Reading a minibinder's interface through its mutations

The target is a TfoX N-terminal domain-containing protein from Acidobacteriota, possibly just one domain of it.

Target sequence: MKQKRSSPPKLPATSEQMKAWSAALAGEAGGWPQIKTRGFFGFTALYRNDRIFALLPRTRGMETANSLAFKLESAAASVRRRLEKDARIGSTQMQNARWFTFELSSDGDLHDALGWLSMAYEAAGKTTKSS

Starting binder sequence: MNKKKEILEEVIKEMEQDVRGFADLAEIFRQLIEKYRNNPEKYIMYKNQFKTFKEELEPKIKKKFELIKELQ

The two are predicted to dock like this:
């Protein structure tokens, strides 16, 4: 007897449009200092130095088919208010959550998505690994 | 002699990268599992997906750990 899949599916398969958006975002981020990319399960992982700061959908989306994930190691109160106000950012119930999702629905969302990735990138550089 | 030391350092670095990647994956899935604790389908899906990722990654880490032991 074999069971190929359980009743609930795996992470949602990403759309062809999201694959194109992920490629555009990775292309823009690729010019940032000390950027590296790596295939990571169903995602393209973005690193600044050796610190991951984003997961872009490659074959799977995070939370939804068109959701990327990004990491804010720390966030000022103003940034936390922006996270709460942006309906495209998945809600979180954990007070100290550092990972967030952003869902794209149109080309117009790319600018804001890149803005969040830039913020994650800057946060990854401020995390002290001196020494 | 120096080649063996260089290989060892690279394998350690690769293993550290895998461990950090696993920790980040675990953190994101812990957040998702908690978010959907009252949605049985999504709760089970995220738990199973994390288990699948763990089962894929653990052998890679173990293999590097064993290689490190052989190179020391």
């Amino acid at each position: 007897m074999k069971q190929k899949r359980s009743s609930p599916p795996k992470l949602p398969a990403t759309s062809e449009q999201m694959k194109a958006w992920s490629a555009a975002l990775a292309g823009e981020a690729g010019g940032w200092p000390q950027i590296k990319t790596r295939g990571f399960f169903g995602f393209t992982a973005l690193y600044r130095n050796d610190r991951i700061f984003a997961l872009l959908p490659r074959t799977r989306g995070m939370e939804t088919a068109n959701s990327l994930a990004f990491k804010l190691e720390s966030a000022a109160a103003s940034v936390r208010r922006r996270l709460e106000k942006d309906a495209r950012i998945g809600s979180t119930q954990m007070q100290n959550a550092r990972w967030f999702t952003f869902e794209l629905s149109s080309d117009g969302d790319l600018h804001d998505a890149l803005g969040w990735l830039s913020m994650a990138y800057e946060a990854a550089g401020k995390t002290t690994k001196s020494s | 002699m120096n080649k063996k030391k260089e290989i060892l350092e690279e394998v350690i670095k690769e293993m550290e990268q895998d461990v950090r990647g696993f920790a980040d994956l675990a953190e994101i899935f812990r957040q998702l599992i908690e978010k959907y604790r009252n949605n049985p389908e999504k709760y089970i899906m995220y738990k199973n997906q994390f288990k699948t990722f763990k089962e894929e990654l653990e052998p890679k880490i173990k293999k590097k750990f064993e290689l490190i032991k052989e190179l020391q």

All structures and outcomes here are computed predictions, and none has been tested experimentally.

Does I28M/L32R/I44F reduce binding to the target? Prediction: yes, sharply, so the starting binder remains the best design so far. On the binder's first helix, Met28 keeps isoleucine's contacts with target Met62 and Trp99, while Arg32 trades packing against Met62 for a hydrogen bond to its backbone. Binder position 44 makes no lasting contact either way. Putting a charge beside methionine may hurt, but these mutations cannot be judged separately.

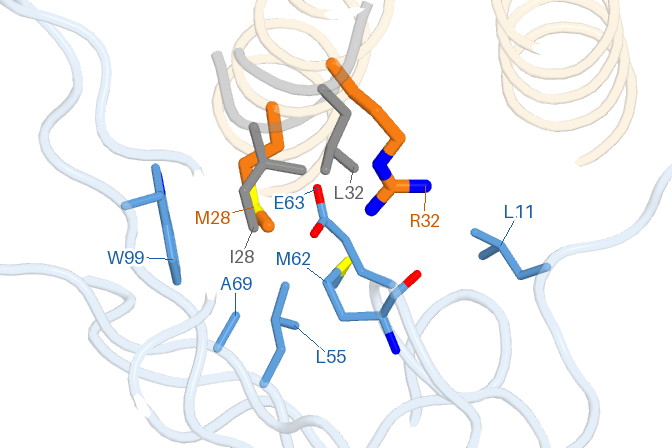
I28M and L32R near target Met62, Glu63 and Trp99, with old side chains gray, new ones orange and target residues blue. Dashes in these pictures mark polar contacts in a single prediction; some don't hold up in repeat predictions, and the text doesn't count them.

Does R30P/Y36S/F53E cost us anything in binding? Prediction: yes, a great deal, and the binder shifts position. Its Ser36 loses tyrosine's hydrogen bond and packing with target Glu63. On the second helix, Glu53 retains target Phe41 but leaves Leu11, bringing charge to a greasy surface. Pro30 may also disturb the binder's first helix.

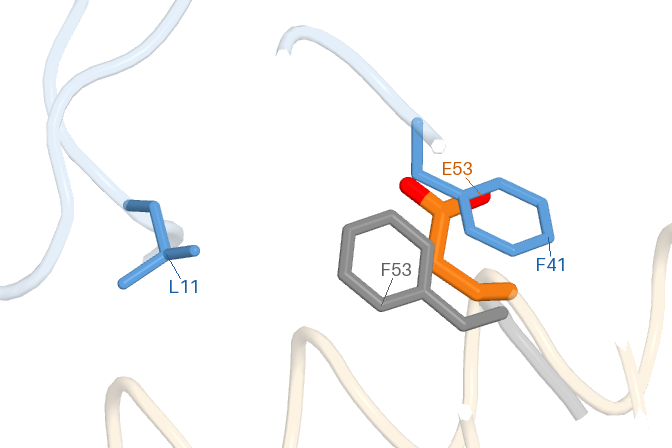
F53E with target Leu11 and Phe41.

Would dropping I44L from the panel mean missing a better binder? Prediction: no, it binds about the same and is set aside. Neither isoleucine nor leucine holds a contact with the target from this spot on the second helix, which probably explains the indifference.

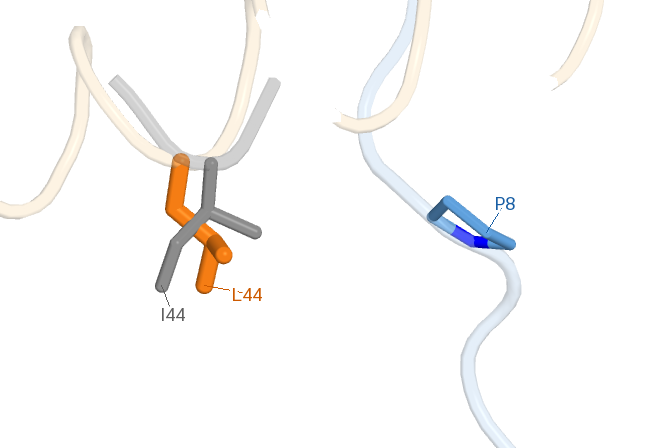
I44L with target Pro8.

If E56K were adopted, would it be worth keeping? Prediction: not especially; binding barely changes, so the binder retains Glu56. Both side chains lie against target Phe41, suggesting that their carbon stems matter more here than the sign of their charge.

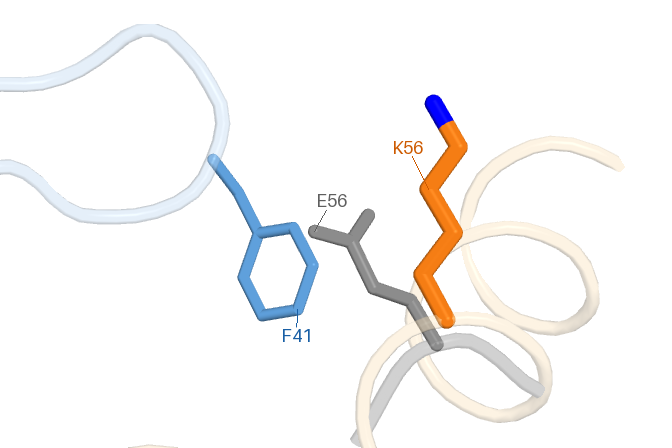
E56K with target Phe41.

Does R20N/K35Y/M45E weaken binding? Prediction: yes, it does. The binder's Lys35 had a salt bridge with target Glu63 and a hydrogen bond to the Ser91 backbone; tyrosine replaces these bonds with packing alone. Binder Glu45 gives up most of methionine's contact with the target's Pro9 to Leu11 stretch, and Asn20 loses a faint contact with target Asp50. The first two losses are the likelier causes.

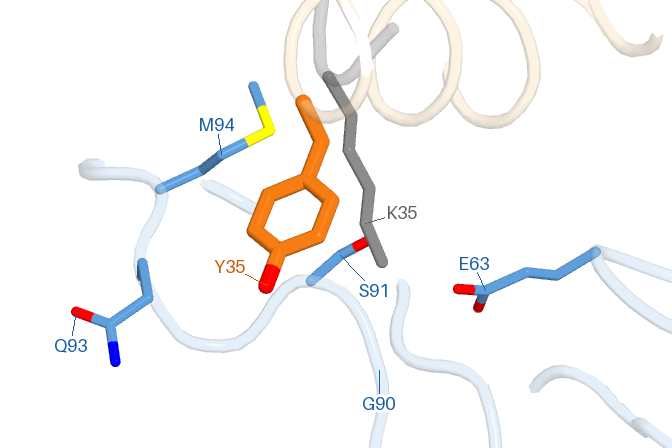
K35Y with target Glu63, Ser91, Gln93 and Met94.

Is there a binding cost to L25F/I28L/K35A? Prediction: yes, binding declines. Binder Phe25 adds target Leu55 to its existing partners, Phe40 and Phe41, and binder Leu28 preserves isoleucine's contacts. Alanine, however, cannot make Lys35's bonds to the target, and the extra packing may not compensate.

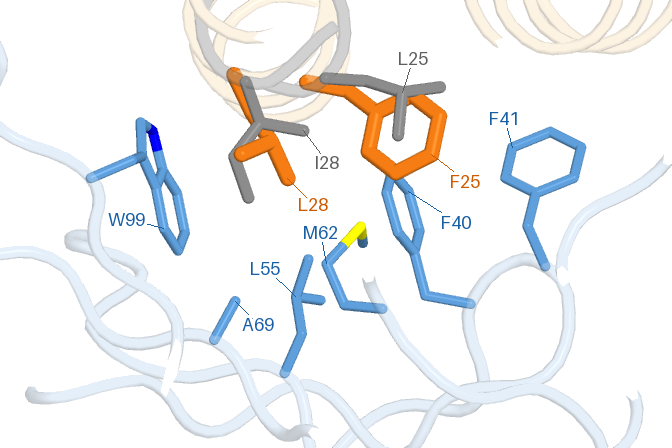
L25F and I28L with target Phe40, Phe41, Leu55, Met62 and Trp99.

Would leaving out L57A mean missing a better binder? Prediction: no, it binds less well. The binder's Leu57 only grazed target Phe41, and alanine loses even that. Binder Gln49 also loses its hydrogen bond to the backbone of target Leu11, so the leucine may help position the second helix.

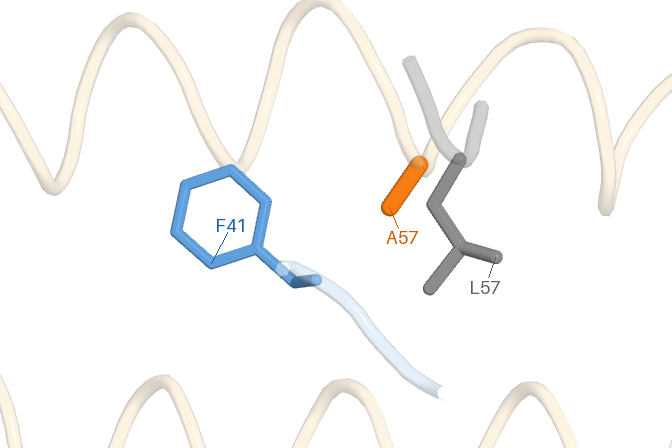
L57A with target Phe41.

Would E27Y/Q31L/Y46W be worth keeping? Prediction: no, binding falls. Binder Tyr27 still touches target Trp99 but forfeits the salt bridge to Arg98. Binder Leu31 merely brushes target Met94, whereas glutamine packed against Met94, Ala97 and Trp99 and bonded to the backbone there. Binder Trp46 reaches beyond target Leu11 to Met62 and Glu63, apparently without offsetting those losses.

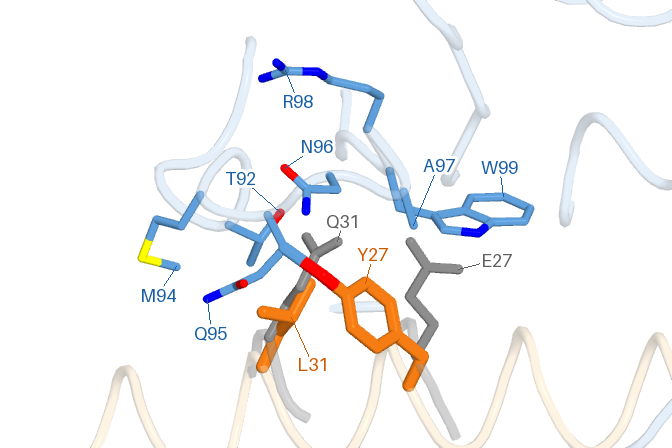
Q31L and E27Y with target Met94, Ala97, Arg98 and Trp99.

Does Q49T reduce binding? Prediction: no, it increases it, and this variant becomes the best design so far. Threonine on the binder's second helix keeps the packing against target Leu11 but loses glutamine's hydrogen bond to its backbone. The contacts do not explain the gain, though they show that this bond is dispensable in the model.

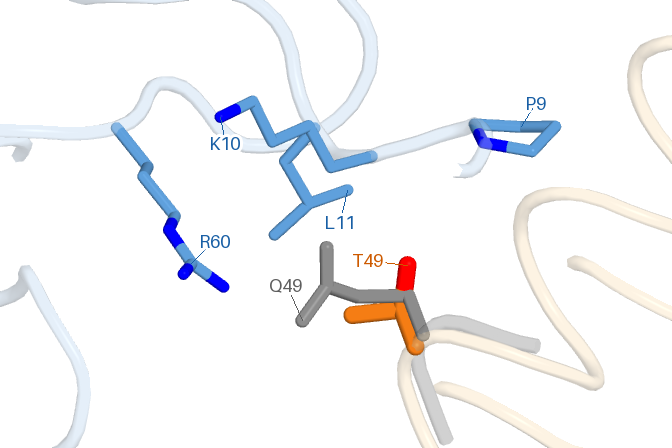
Q49T with target Pro9, Lys10 and Leu11.

Does L25E/I28L/Y36H cost us any binding? Prediction: yes, much of it. Binder Glu25 gains a hydrogen bond to target Tyr47 but leaves Phe41, and its charge is probably unwelcome beside Phe40 and Ile52. Binder Leu28 keeps the same partners, while His36 preserves the hydrogen bond to target Glu63 without tyrosine's packing.

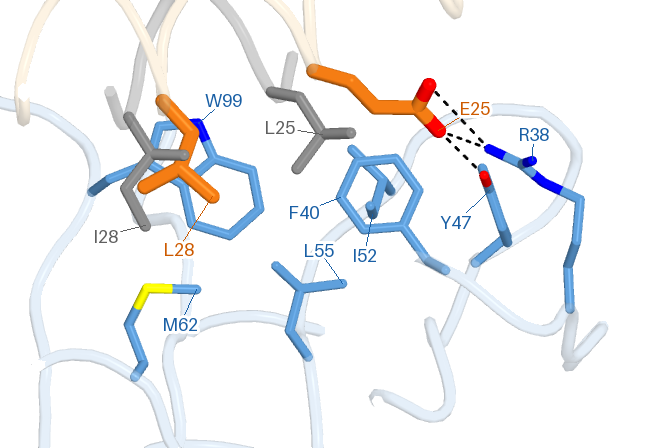
L25E and I28L with target Phe40, Tyr47, Ile52, Met62 and Trp99.

Would skipping I28A/Y36A/R37E mean overlooking a better binder? Prediction: no, binding drops steeply. Binder Ala28 touches target Trp99 but no longer Met62, and binder Ala36 loses target Glu63 entirely. In the binder's loop, Arg37 had only a glancing contact to lose. Shrinking two interface side chains plausibly leaves gaps.

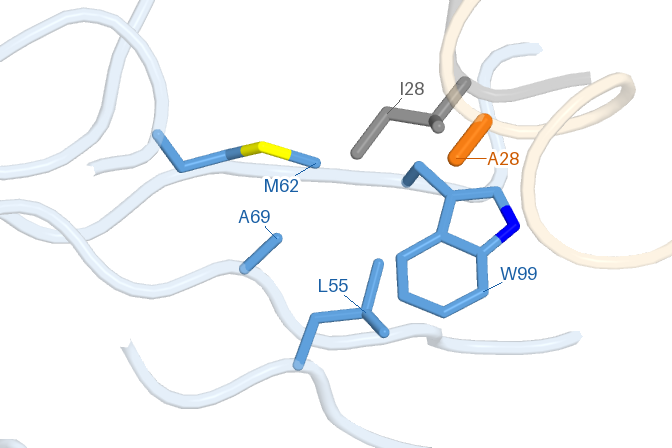
I28A with target Met62 and Trp99.

If E27P/I28V/E56S were adopted, would it earn its place? Prediction: no, binding declines. Binder Pro27 loses the salt bridge to target Arg98 and may strain the helix, while binder Ser56 scarcely reaches target Phe41. Binder Val28 retains target Met62 and Trp99 and adds Leu55, so proline is the more obvious suspect.

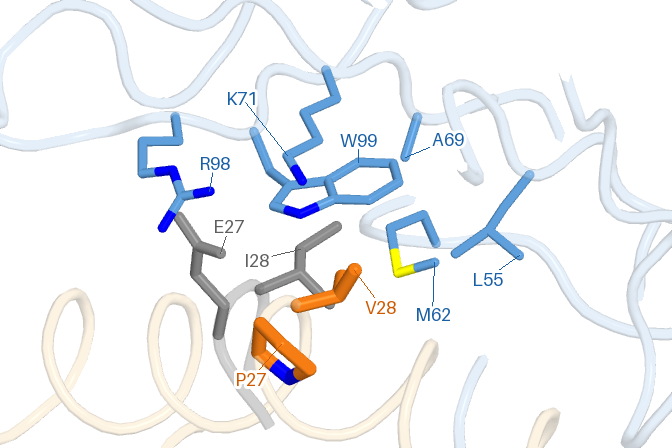
I28V and E27P with target Leu55, Met62, Arg98 and Trp99.

Does Q17Y/G21S/Q31I weaken binding? Prediction: no, it strengthens it, and all three mutations join Q49T in the best design so far. Binder Tyr17 keeps a hydrogen bond to target Asp50 and adds packing against Lys36, Arg38, Tyr47 and Asp50. Where glycine hardly reached target Phe40, binder Ser21 packs against it and bonds to Tyr47. Binder Ile31 gives up glutamine's backbone bonds but, unlike the earlier leucine, stays against target Met94, Ala97 and Trp99. Any of the three could contribute.

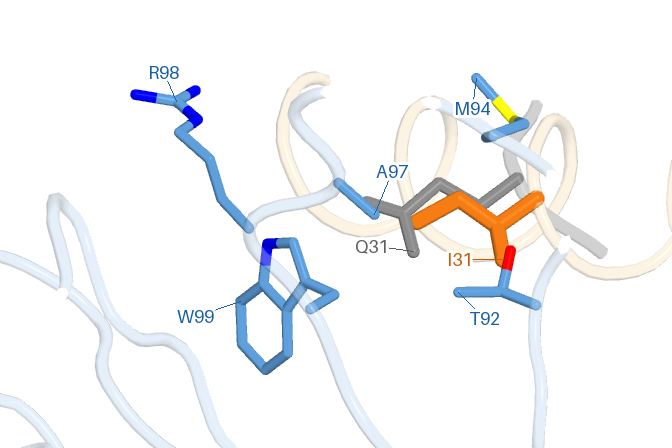
Q31I with target Met94, Ala97 and Trp99.

Do we pay for D18N/E56A/L57Y in binding? Prediction: yes, heavily. Neutral Asn18 loses the binder's salt bridge to target Arg38, while binder Ala56 still touches target Phe41. The binder's Leu57 had come to rest against target Phe40 and Phe41, and tyrosine holds neither, perhaps because its ring fits poorly.

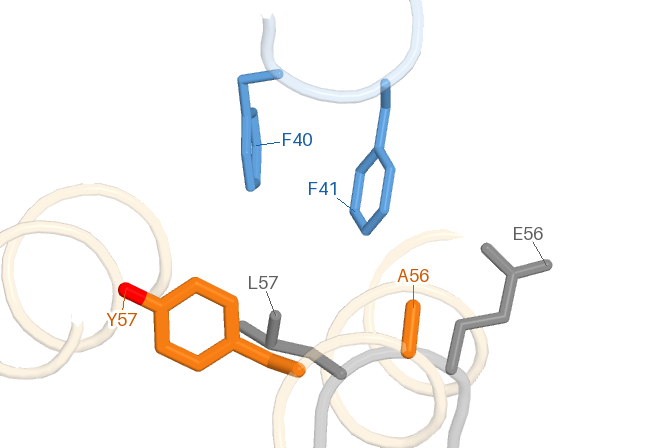
L57Y and E56A with target Phe40 and Phe41.

Would dropping K13F/F29W/E34D mean missing a better binder? Prediction: no, it binds far worse. Binder position 13 exchanges a faint contact with target Asp50 for one with Lys36. Binder Trp29 adds target Met62 to Leu11, and binder Asp34 stays against target Met94. These changes hardly explain so large a decline, although binder Phe53 loses target Leu11, possibly through crowding by the tryptophan.

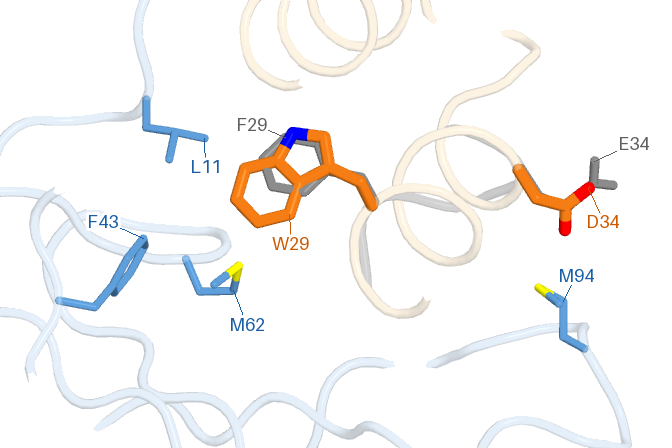
F29W and E34D with target Leu11, Met62 and Met94.

Would D24N be worth keeping? Prediction: not especially; binding is about level, and the best design so far stands. The binder's asparagine preserves aspartate's contacts with target Ile52 and Trp99 and turns the salt bridge with Lys71 into a hydrogen bond. A neutral polar group seems sufficient here.

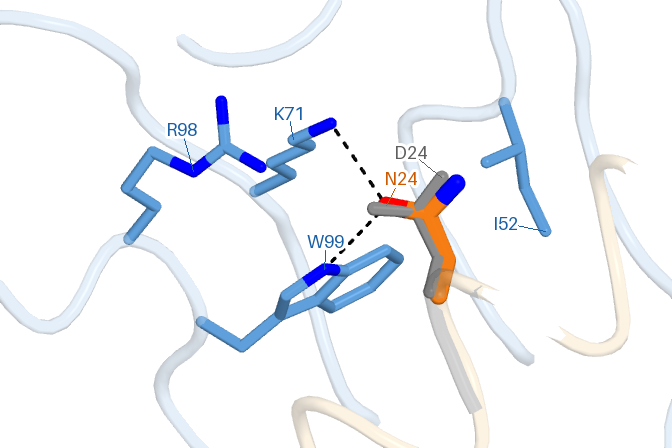
D24N with target Ile52, Lys71 and Trp99.

Does K35L reduce binding? Prediction: yes, severely, and the binder can no longer be placed on the target with confidence. Its new contacts are therefore unknown, but leucine cannot supply lysine's bonds to target Glu63 and the Ser91 backbone. This lone mutation supports the inference that losing lysine also hurt the tyrosine and alanine variants.

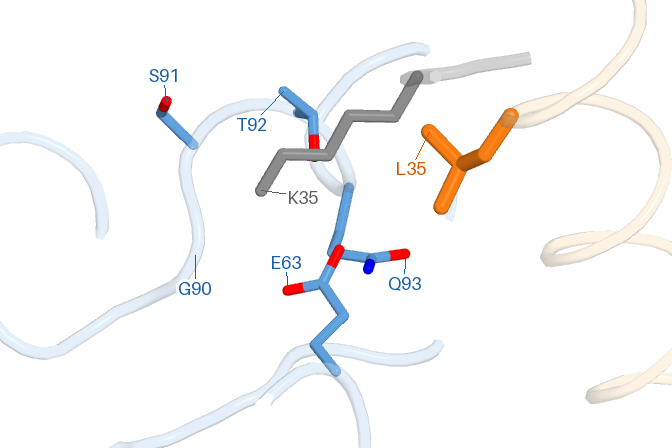
K35L with target Glu63 and Ser91.

Does Y17V/D18Y/D24N cost us anything in binding? Prediction: no, it gains binding and becomes the best design so far. Binder Val17 has fewer partners than tyrosine but still packs against target Tyr47 and Asp50. Binder Tyr18 trades the salt bridge with target Arg38 for packing against Phe40, and binder Phe22 now meets target Phe40 and Phe41. Binder Asn24 bonds to target Lys71, Trp99 and the Ser131 backbone. Since D24N alone changed little, the enlarged aromatic cluster is a plausible, unproven source of the gain.

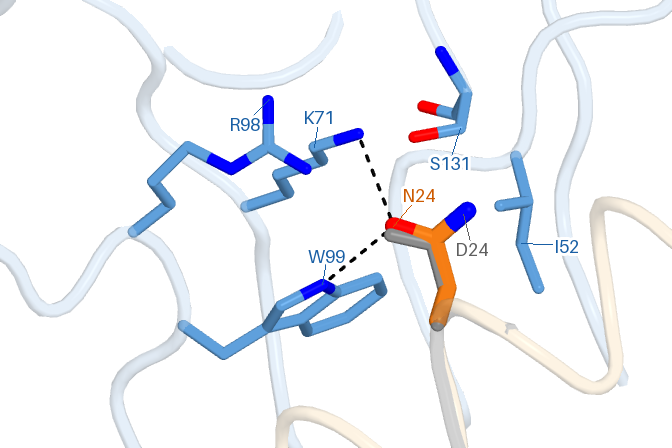
D24N with target Ile52, Lys71, Trp99 and Ser131.

Would passing over K13N/Y36K/R37A mean missing a better binder? Prediction: no, binding falls sharply and the binder shifts. Its Asn13 loses the salt bridge that lysine had by now formed with target Asp50. Binder Lys36 hardly reaches target Glu63 despite their opposite charges, and neighboring Lys35 loses its bonds too. Binder position 37 has no stable contact before or after.

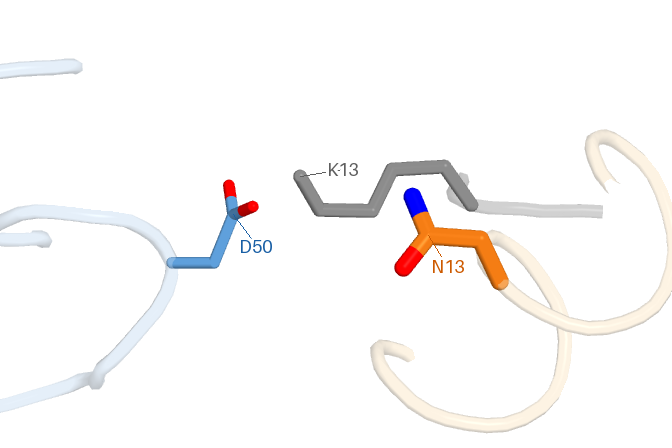
K13N with target Asp50.

The best design overall carries Q17V/D18Y/G21S/D24N/Q31I/Q49T relative to the start. It is predicted to bind far better, with a confidently modelled interface.

Final binder sequence: MNKKKEILEEVIKEMEVYVRSFANLAEIFRILIEKYRNNPEKYIMYKNTFKTFKEELEPKIKKKFELIKELQ

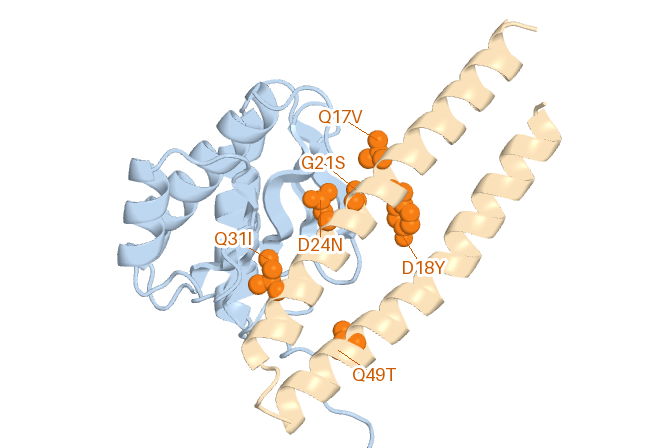
The final complex, with the target pale blue, the binder pale orange and side chains that differ from the start shown as orange spheres.

The predictions favor a largely nonpolar binder face with a few well-placed polar groups. Binder Tyr18, Phe22 and Leu25 cover the target's Phe40 and Phe41 patch, Ile28 and Ile31 flank target Trp99, and Phe29, Met45, Tyr46, Thr49 and Phe53 gather around target Leu11. Small Val17 and Ser21 fit against target Tyr47. The best-supported polar requirement is binder Lys35, facing target Glu63 and Ser91. Binder Tyr36 also looks worth preserving, since every variant replacing it fared far worse, though always with other mutations. The same caveat applies to binder Lys13 and Glu27, which pair with target Asp50 and Arg98.

Binder position 24 accepts aspartate or asparagine, 56 accepts glutamate or lysine, and 44 accepts isoleucine or leucine. The predictions argue against removing Lys35 or trimming Leu57 and, less directly, against prolines in the first helix or charges at the binder's nonpolar positions 25, 32, 45 and 53.